# Nanobody variants against a HEPN domain-containing protein

A helical leucine lay at the centre of the modelled site on the target, a HEPN domain-containing protein, where the nanobody's framework, CDR2 and CDR3 converged. All structures and binding effects described here were computed, not measured.

Target sequence: MRRDPKAEGLRWLEQAEADRKGGQLLLEGGSYHLACFIAQQVAEKALKAFLYAQGEEIVTGHSVEALCRWAAEYDLEFEALRPEVAPLDGHYLPARYPNSVPDSIPARIYNRAIAVEALRMADRVLELVRRKLREDI

Starting nanobody: QWQLVESGGGLVQAGGSLRLSCTASGFAISRLNVGWYRQTAGNEREWVAFILTDGMIFYADSVKGRFTISRDNAKNTVYLQMNSLKPEDTAVYYCAAISVTEDDTAHWGQGTPVTVSS

Predicted structure:
Amino acid sequence: MRRDPKAEGLRWLEQAEADRKGGQLLLEGGSYHLACFIAQQVAEKALKAFLYAQGEEIVTGHSVEALCRWAAEYDLEFEALRPEVAPLDGHYLPARYPNSVPDSIPARIYNRAIAVEALRMADRVLELVRRKLREDI
Amino acid sequence: QWQLVESGGGLVQAGGSLRLSCTASGFAISRLNVGWYRQTAGNEREWVAFILTDGMIFYADSVKGRFTISRDNAKNTVYLQMNSLKPEDTAVYYCAAISVTEDDTAHWGQGTPVTVSS
Repeated sequence: MRRDPKAEGLRWLEQAEADRKGGQLLLEGGSYHLACFIAQQVAEKALKAFLYAQGEEIVTGHSVEALCRWAAEYDLEFEALRPEVAPLDGHYLPARYPNSVPDSIPARIYNRAIAVEALRMADRVLELVRRKLREDI
Repeated sequence: QWQLVESGGGLVQAGGSLRLSCTASGFAISRLNVGWYRQTAGNEREWVAFILTDGMIFYADSVKGRFTISRDNAKNTVYLQMNSLKPEDTAVYYCAAISVTEDDTAHWGQGTPVTVSS
């Protein structure tokens, strides 16, 4: 028996919220490329939270753009969000997963403004998903 | 209010090892995203390592392969095992944490000095 869809969605959202706090500490500490990666992870997990809450049993993929398109099948507000947050896909780093590319990307080309914008995009996704999951109470 | 206390710093010869501890009081370390930072006189604080509540771990390039961060929830402590120490690692080491459930403000420890002699 699978977990309750809403409970599964809330569990994923809780982890996305926790990661967002980690992103803030990374930003404050000057780890801008990692803050950007975490921003992508936050958005990915938040979108998965929404999809699981809709009753999806297997939600895969790492693309924020693709997950927004999938979420839009349930709620068109995600289609409006999609172009505003799709740039987060540029921050996805396979180094966090098996067979990833070596972590030699020049961290020095990332700056605070890029990290702030990435976290802002993640916050847009969190805000929408929080609202949608509250509406289903 | 919860707090962080670092310990384990000291003087060590190059090539040696130290283990730093960051112990939380008043809050469960399992609910904290924890990082280690270091600072030398006249310079900005430098990030060293992070451990997130879900177990994701990150290291600065300058310490990868030499430093290991870990969490022991039973002791309410995050550790930084520092091996193959170099004079360039000389700094005051701080732990910092942010709660995943409480406020939005990072808490900082008092710092523990590390000196690596050549």

Residues are numbered sequentially along each chain, not by an antibody scheme. In the starting model, binder F50 and I98 lay against target L25, and binder Y37 hydrogen-bonded to its backbone. Binder W47 and F58 covered the surface around target L34. At the edges, binder D104 formed a salt bridge with target K21, and binder D54 formed one with target K45 while sitting near the like-charged target D19.

Each variant was built on, and compared with, the best design up to that point, called the reference.

## The central helix and the CDR3 rim

The binder with V to L at position 34 and I to V at position 98 was predicted to be a weaker hit than the reference. Binder V34 in CDR1 had only grazed target L25, whereas I98 in CDR3 had rested on target K21, Q24 and L25. The variant could not be placed reliably on the target. A shorter side chain at 98 may have covered the helix less well, but the two mutations were not separated.

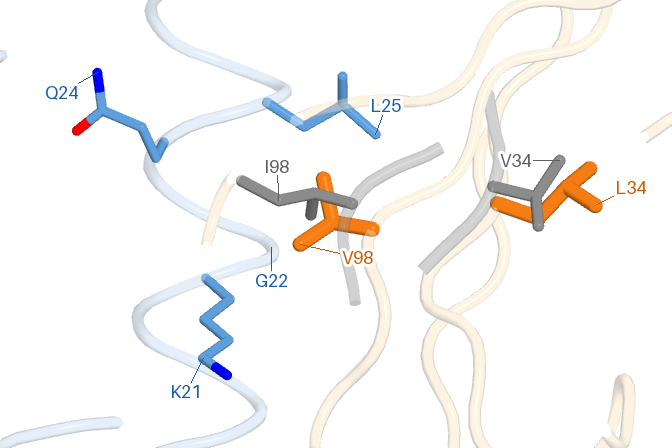
V to L at position 34 and I to V at position 98, with old side chains gray, new ones orange, and target K21, G22, Q24 and L25 blue. Here and below, any dashes link polar atoms that lie close in one sampled model; a bond that most other predictions lack is treated as absent in the text.

Binding was evaluated for N to R at position 33 with F to L at position 50, which badly hurt predicted binding. Binder N33 in CDR1 had hydrogen-bonded to the backbone of target A18 and sat against G22, while binder F50 in CDR2 had covered target L25 and L26. No dependable complex emerged. Arginine may have been too long for that close approach, or leucine too small to replace the ring.

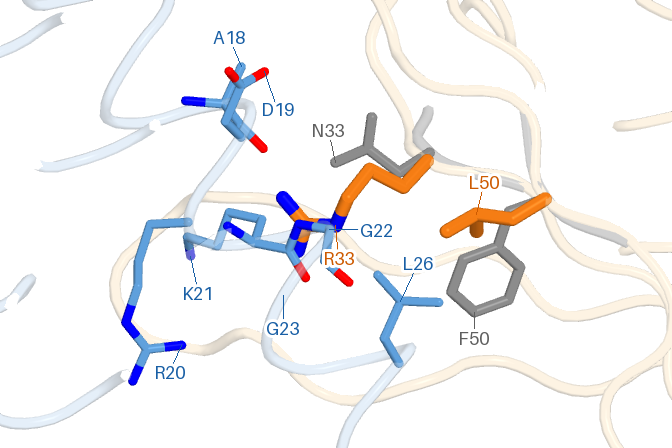
N to R at position 33 and F to L at position 50, superimposed on the reference pose beside target A18 through G23 and L26.

Predicted affinity for the variant with D to E at position 104 stayed about the same, and the reference was retained. The CDR3 aspartate had formed a salt bridge with target K21, whereas the longer glutamate only brushed target K21, Q24 and E28. Binder A106 gained a backbone hydrogen bond to target E28, which may have offset the loss.

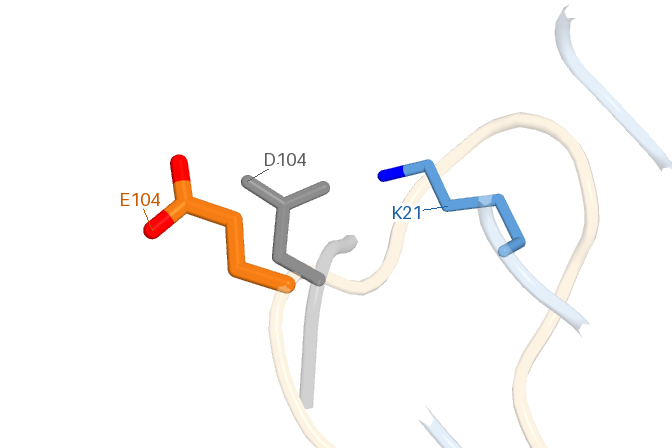
D to E at position 104, beside target K21.

The variant with V to I at position 100 was predicted to bind about as tightly as the reference and was not kept. Both side chains leaned on target A18 from CDR3, so the extra carbon found no new partner. Binder E102 gained a backbone hydrogen bond to target K21, and binder D104 settled against the same lysine, without a net benefit.

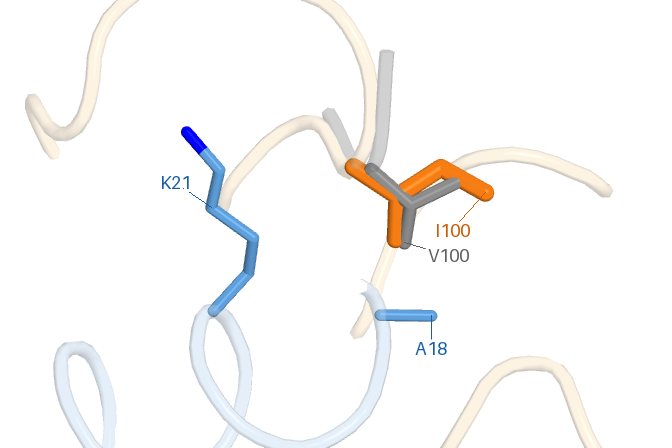
V to I at position 100, beside target A18 and K21.

The binder with S to T at position 99 was a weaker predicted hit than the reference. This CDR3 serine had made only glancing contact with target K21, and the threonine variant had no reliable placement. The contacts did not explain the loss, although a branched side chain might have altered the loop's shape.

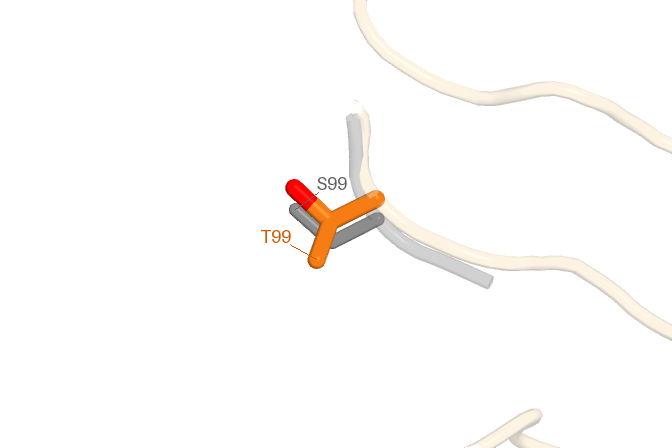
S to T at position 99, with no target residue near enough to be drawn.

Combining V to M at position 100 with D to W at position 104 severely hurt predicted binding. The original residues had supplied a contact with target A18 and the salt bridge to target K21. With both enlarged and the charge removed, the model settled on no convincing complex, suggesting that this rim had limited room or favored an acid.

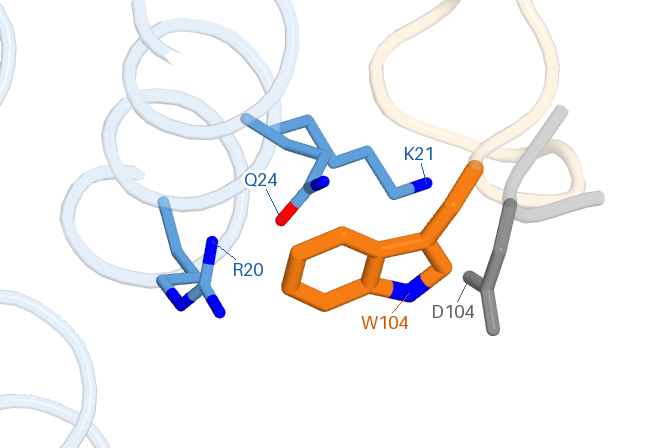
D to W at position 104, beside target R20, K21 and Q24.

Predicted affinity for the variant with D to F at position 104 alone went down sharply. Phenylalanine could not replace the ionic pairing with target K21, and the binding geometry became uncertain. Since glutamate had lost that salt bridge at no apparent cost, the likelier problem was aromatic bulk or the absence of negative charge near the lysine. The starting design remained the reference.

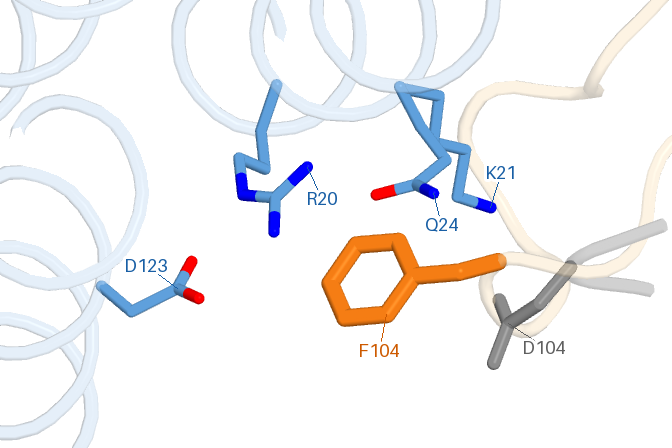
D to F at position 104, beside target R20, K21, Q24 and D123.

## The helix face from target D19 to L25

The variant with L to F at position 52 was predicted to bind more tightly and became the reference. The CDR2 leucine had scarcely reached target D19, G22 and I38, but phenylalanine lay against all of them. Glycine leaves a hollow on a helix surface, which the larger ring plausibly filled. Binder framework residue W108 also gained contact with target G29.

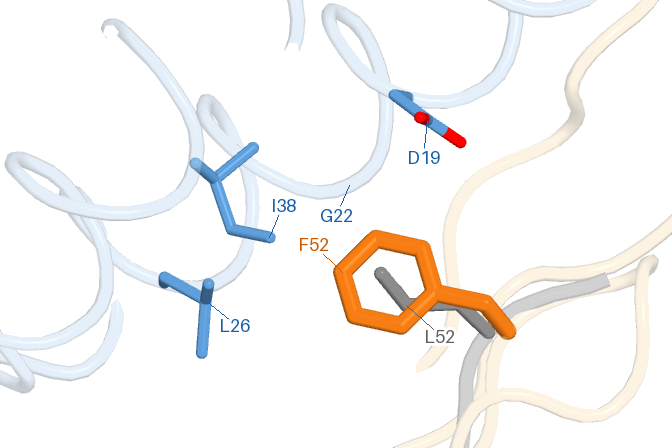
L to F at position 52, beside target D19, G22, L26 and I38.

The binder with M to R at position 56 and I to N at position 98 was a stronger predicted hit, and both mutations joined F52 in the reference. Binder M56 in CDR2 had only skimmed target D19 and K45. Arginine formed a salt bridge with D19, though it also approached the positive K45. Binder N98 kept the contact with target L25, lost that with Q24 and hydrogen-bonded to the backbone of K21. Elsewhere, binder D104 moved against target K21, and binder F52 lost contact with target D19. The salt bridge was a plausible source of the gain, but neither mutation was tested alone.

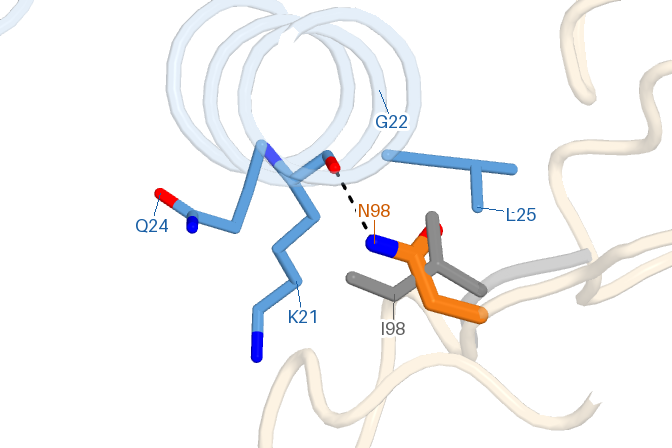
I to N at position 98, beside target K21, G22, Q24 and L25.

Binding was evaluated for N to H at position 33, which neither helped nor hurt in the prediction and was not carried forward. In this reference, binder N33 simply rested on target G22. Histidine kept that contact, reached target K21 and hydrogen-bonded to the backbone of target A18. Binder K64 gained contact with target S100, while binder D54 lost its packing against target Q15, so the changes may have balanced out.

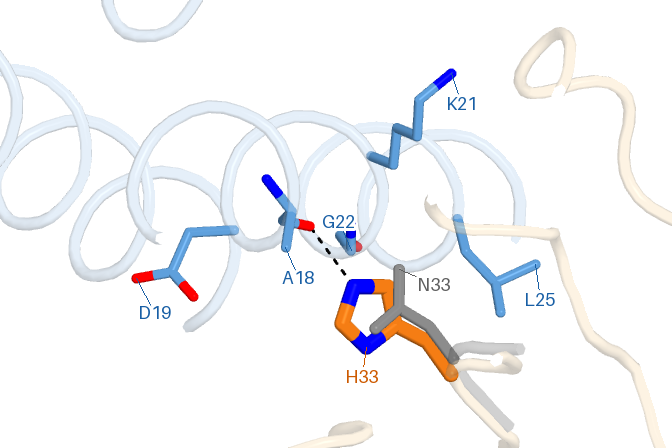
N to H at position 33, beside target A18, D19, K21, G22 and L25.

Predicted affinity for the variant with N to V at position 98 went down. Valine touched target K21 and L25, but its side chain could not make asparagine's hydrogen bond, and binder W108 lost contact with target G29. Valine seemed to offer neither the polar anchor of asparagine nor the reach of isoleucine.

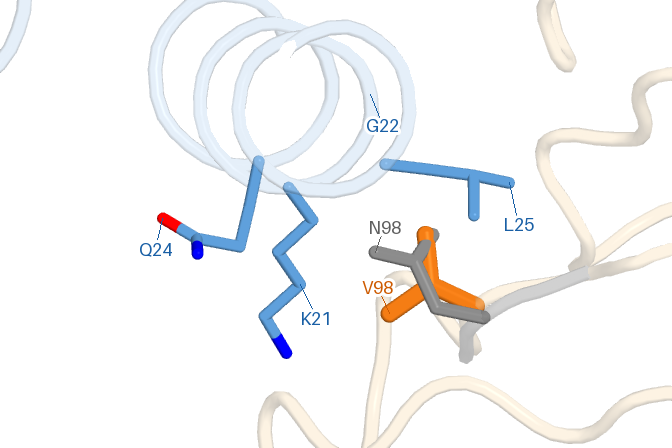
N to V at position 98, beside target K21, G22, Q24 and L25.

The variant with N to D at position 98 and S to D at position 99 was predicted to bind far less tightly than the reference. Binder D98 touched target K21 but lost both the hydrogen bond and the contact with target L25. Binder D99 found no stable partner where serine had grazed target K21. Binder F52 regained target D19, but binder D104 and W108 no longer lay against target K21 and G29, respectively. Adjacent acids may have repelled each other or been costly to bury beside a leucine.

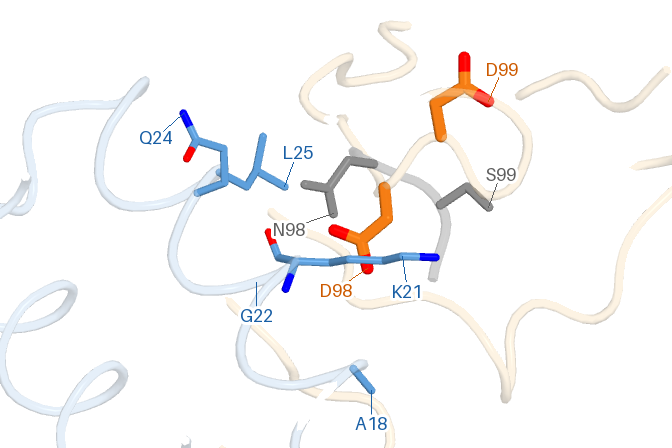
N to D at position 98 and S to D at position 99, beside target A18, K21, G22, Q24 and L25.

The binder with D to E at position 54 and N to I at position 98 was predicted to be a stronger hit and became the reference, retaining F52 and R56. In CDR2, glutamate gave up aspartate's hydrogen bond and packing with target Q15 and stayed near the like-charged target D19. The restored isoleucine traded asparagine's hydrogen bond for a span across target K21, Q24 and L25. Binder A96 also reached L25, while binder D104 eased off K21. Better coverage of the leucine was a reasonable explanation, though the credit could not be divided between the mutations.

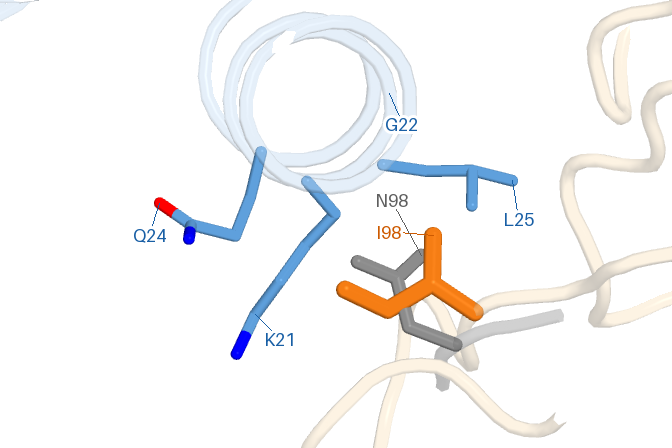
N to I at position 98, beside target K21, G22, Q24 and L25.

## The hydrophobic patch and its flanking loops

Binding was evaluated for F to Q at position 58 with Y to H at position 59, which greatly hurt predicted binding. In CDR2, binder F58 had bridged target L34 and F37 on a helix and P98 and N99 on a loop. Binder Y59 had shared a backbone-to-backbone hydrogen bond with target N99. Neither replacement held a lasting contact, and binder W47, F52 and K64 lost target V101, G22 and S100, respectively. The pair appeared to loosen this whole side of the interface.

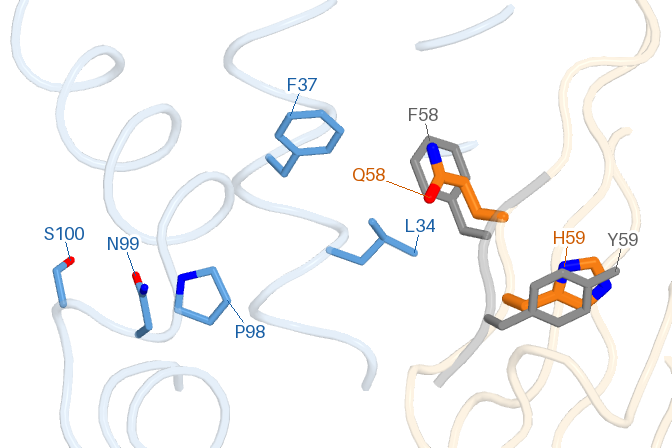
F to Q at position 58 and Y to H at position 59, beside target L34, F37, P98, N99 and S100.

Predicted affinity for the variant with I to K at position 98 fell steeply. Isoleucine had covered target K21, Q24 and L25, whereas the lysine variant gave no trustworthy arrangement. A positive charge probably suited neither the hydrophobic leucine nor the neighboring target lysine.

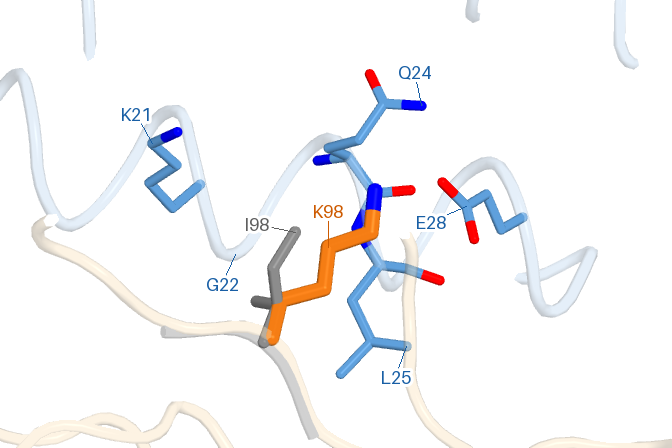
I to K at position 98, superimposed on the reference pose beside target K21, G22, Q24, L25 and E28.

The variant with F to W at position 50 and F to S at position 58 was predicted to bind much less tightly than the reference. These binder rings had covered target L25 and L26 and the patch around target L34, respectively, and the variant could not be positioned with confidence. Tryptophan may have crowded the first site, or serine left the second bare.

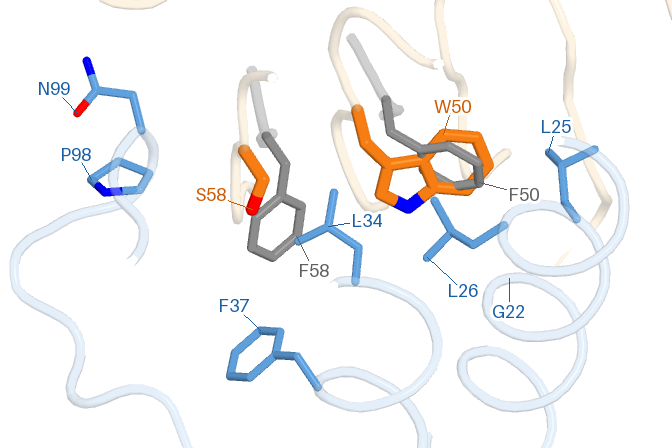
F to W at position 50 and F to S at position 58, beside target G22, L25, L26, L34, F37, P98 and N99.

The binder with E to F at position 102 was predicted to be a hit comparable to the reference and was not adopted. Both versions of this CDR3 residue hydrogen-bonded to target K21 through their own backbone, which probably explained why such different side chains were tolerated.

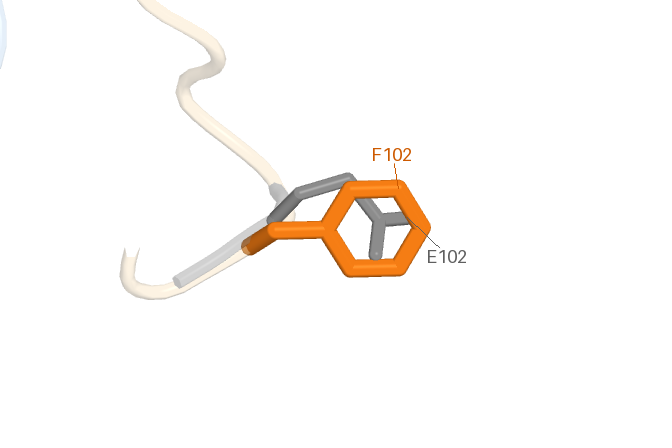
E to F at position 102, with no target residue near enough to be drawn.

## The whole interface

The best design carried L to F at position 52, D to E at position 54 and M to R at position 56, with isoleucine back at position 98. It was predicted to bind far better than the start, and its interface was modelled with confidence.

Final nanobody: QWQLVESGGGLVQAGGSLRLSCTASGFAISRLNVGWYRQTAGNEREWVAFIFTEGRIFYADSVKGRFTISRDNAKNTVYLQMNSLKPEDTAVYYCAAISVTEDDTAHWGQGTPVTVSS

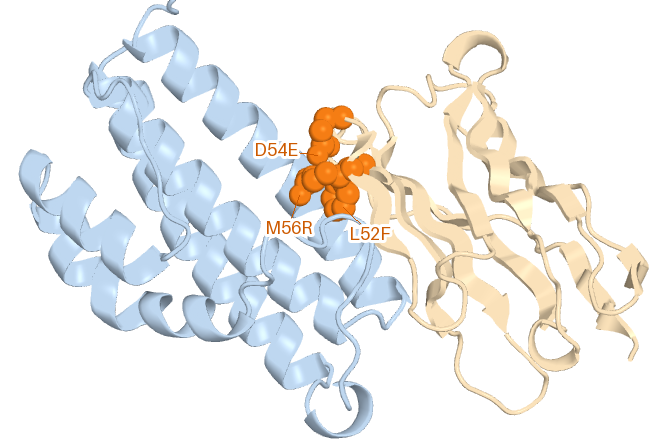
The final complex, with the target pale blue, the binder pale orange and the side chains that differ from the start as orange spheres.

The predictions favored a binder that covered the target's helices with hydrophobic side chains: F50 and I98 over target L25, F52 over target G22 and I38, and W47 and F58 around target L34. Phenylalanine outperformed leucine at position 52. At position 98, both isoleucine and asparagine appeared in improved variants, while valine fell short and every variant with a charge there fared far worse.

At the edges, the favored design paired binder R56 with target D19, carried glutamate at position 54, bonded the backbone of binder Y59 to target N99, and presented an acidic CDR3 to target K21, with binder D103 forming the final salt bridge. Histidine at binder position 33, isoleucine at 100, phenylalanine at 102 and glutamate at 104 were tolerated without gain. The predictions argued against aromatics at 104 and threonine at 99. They also disfavored arginine at 33 and replacing F50, F58 or Y59, although that evidence came only from paired mutations.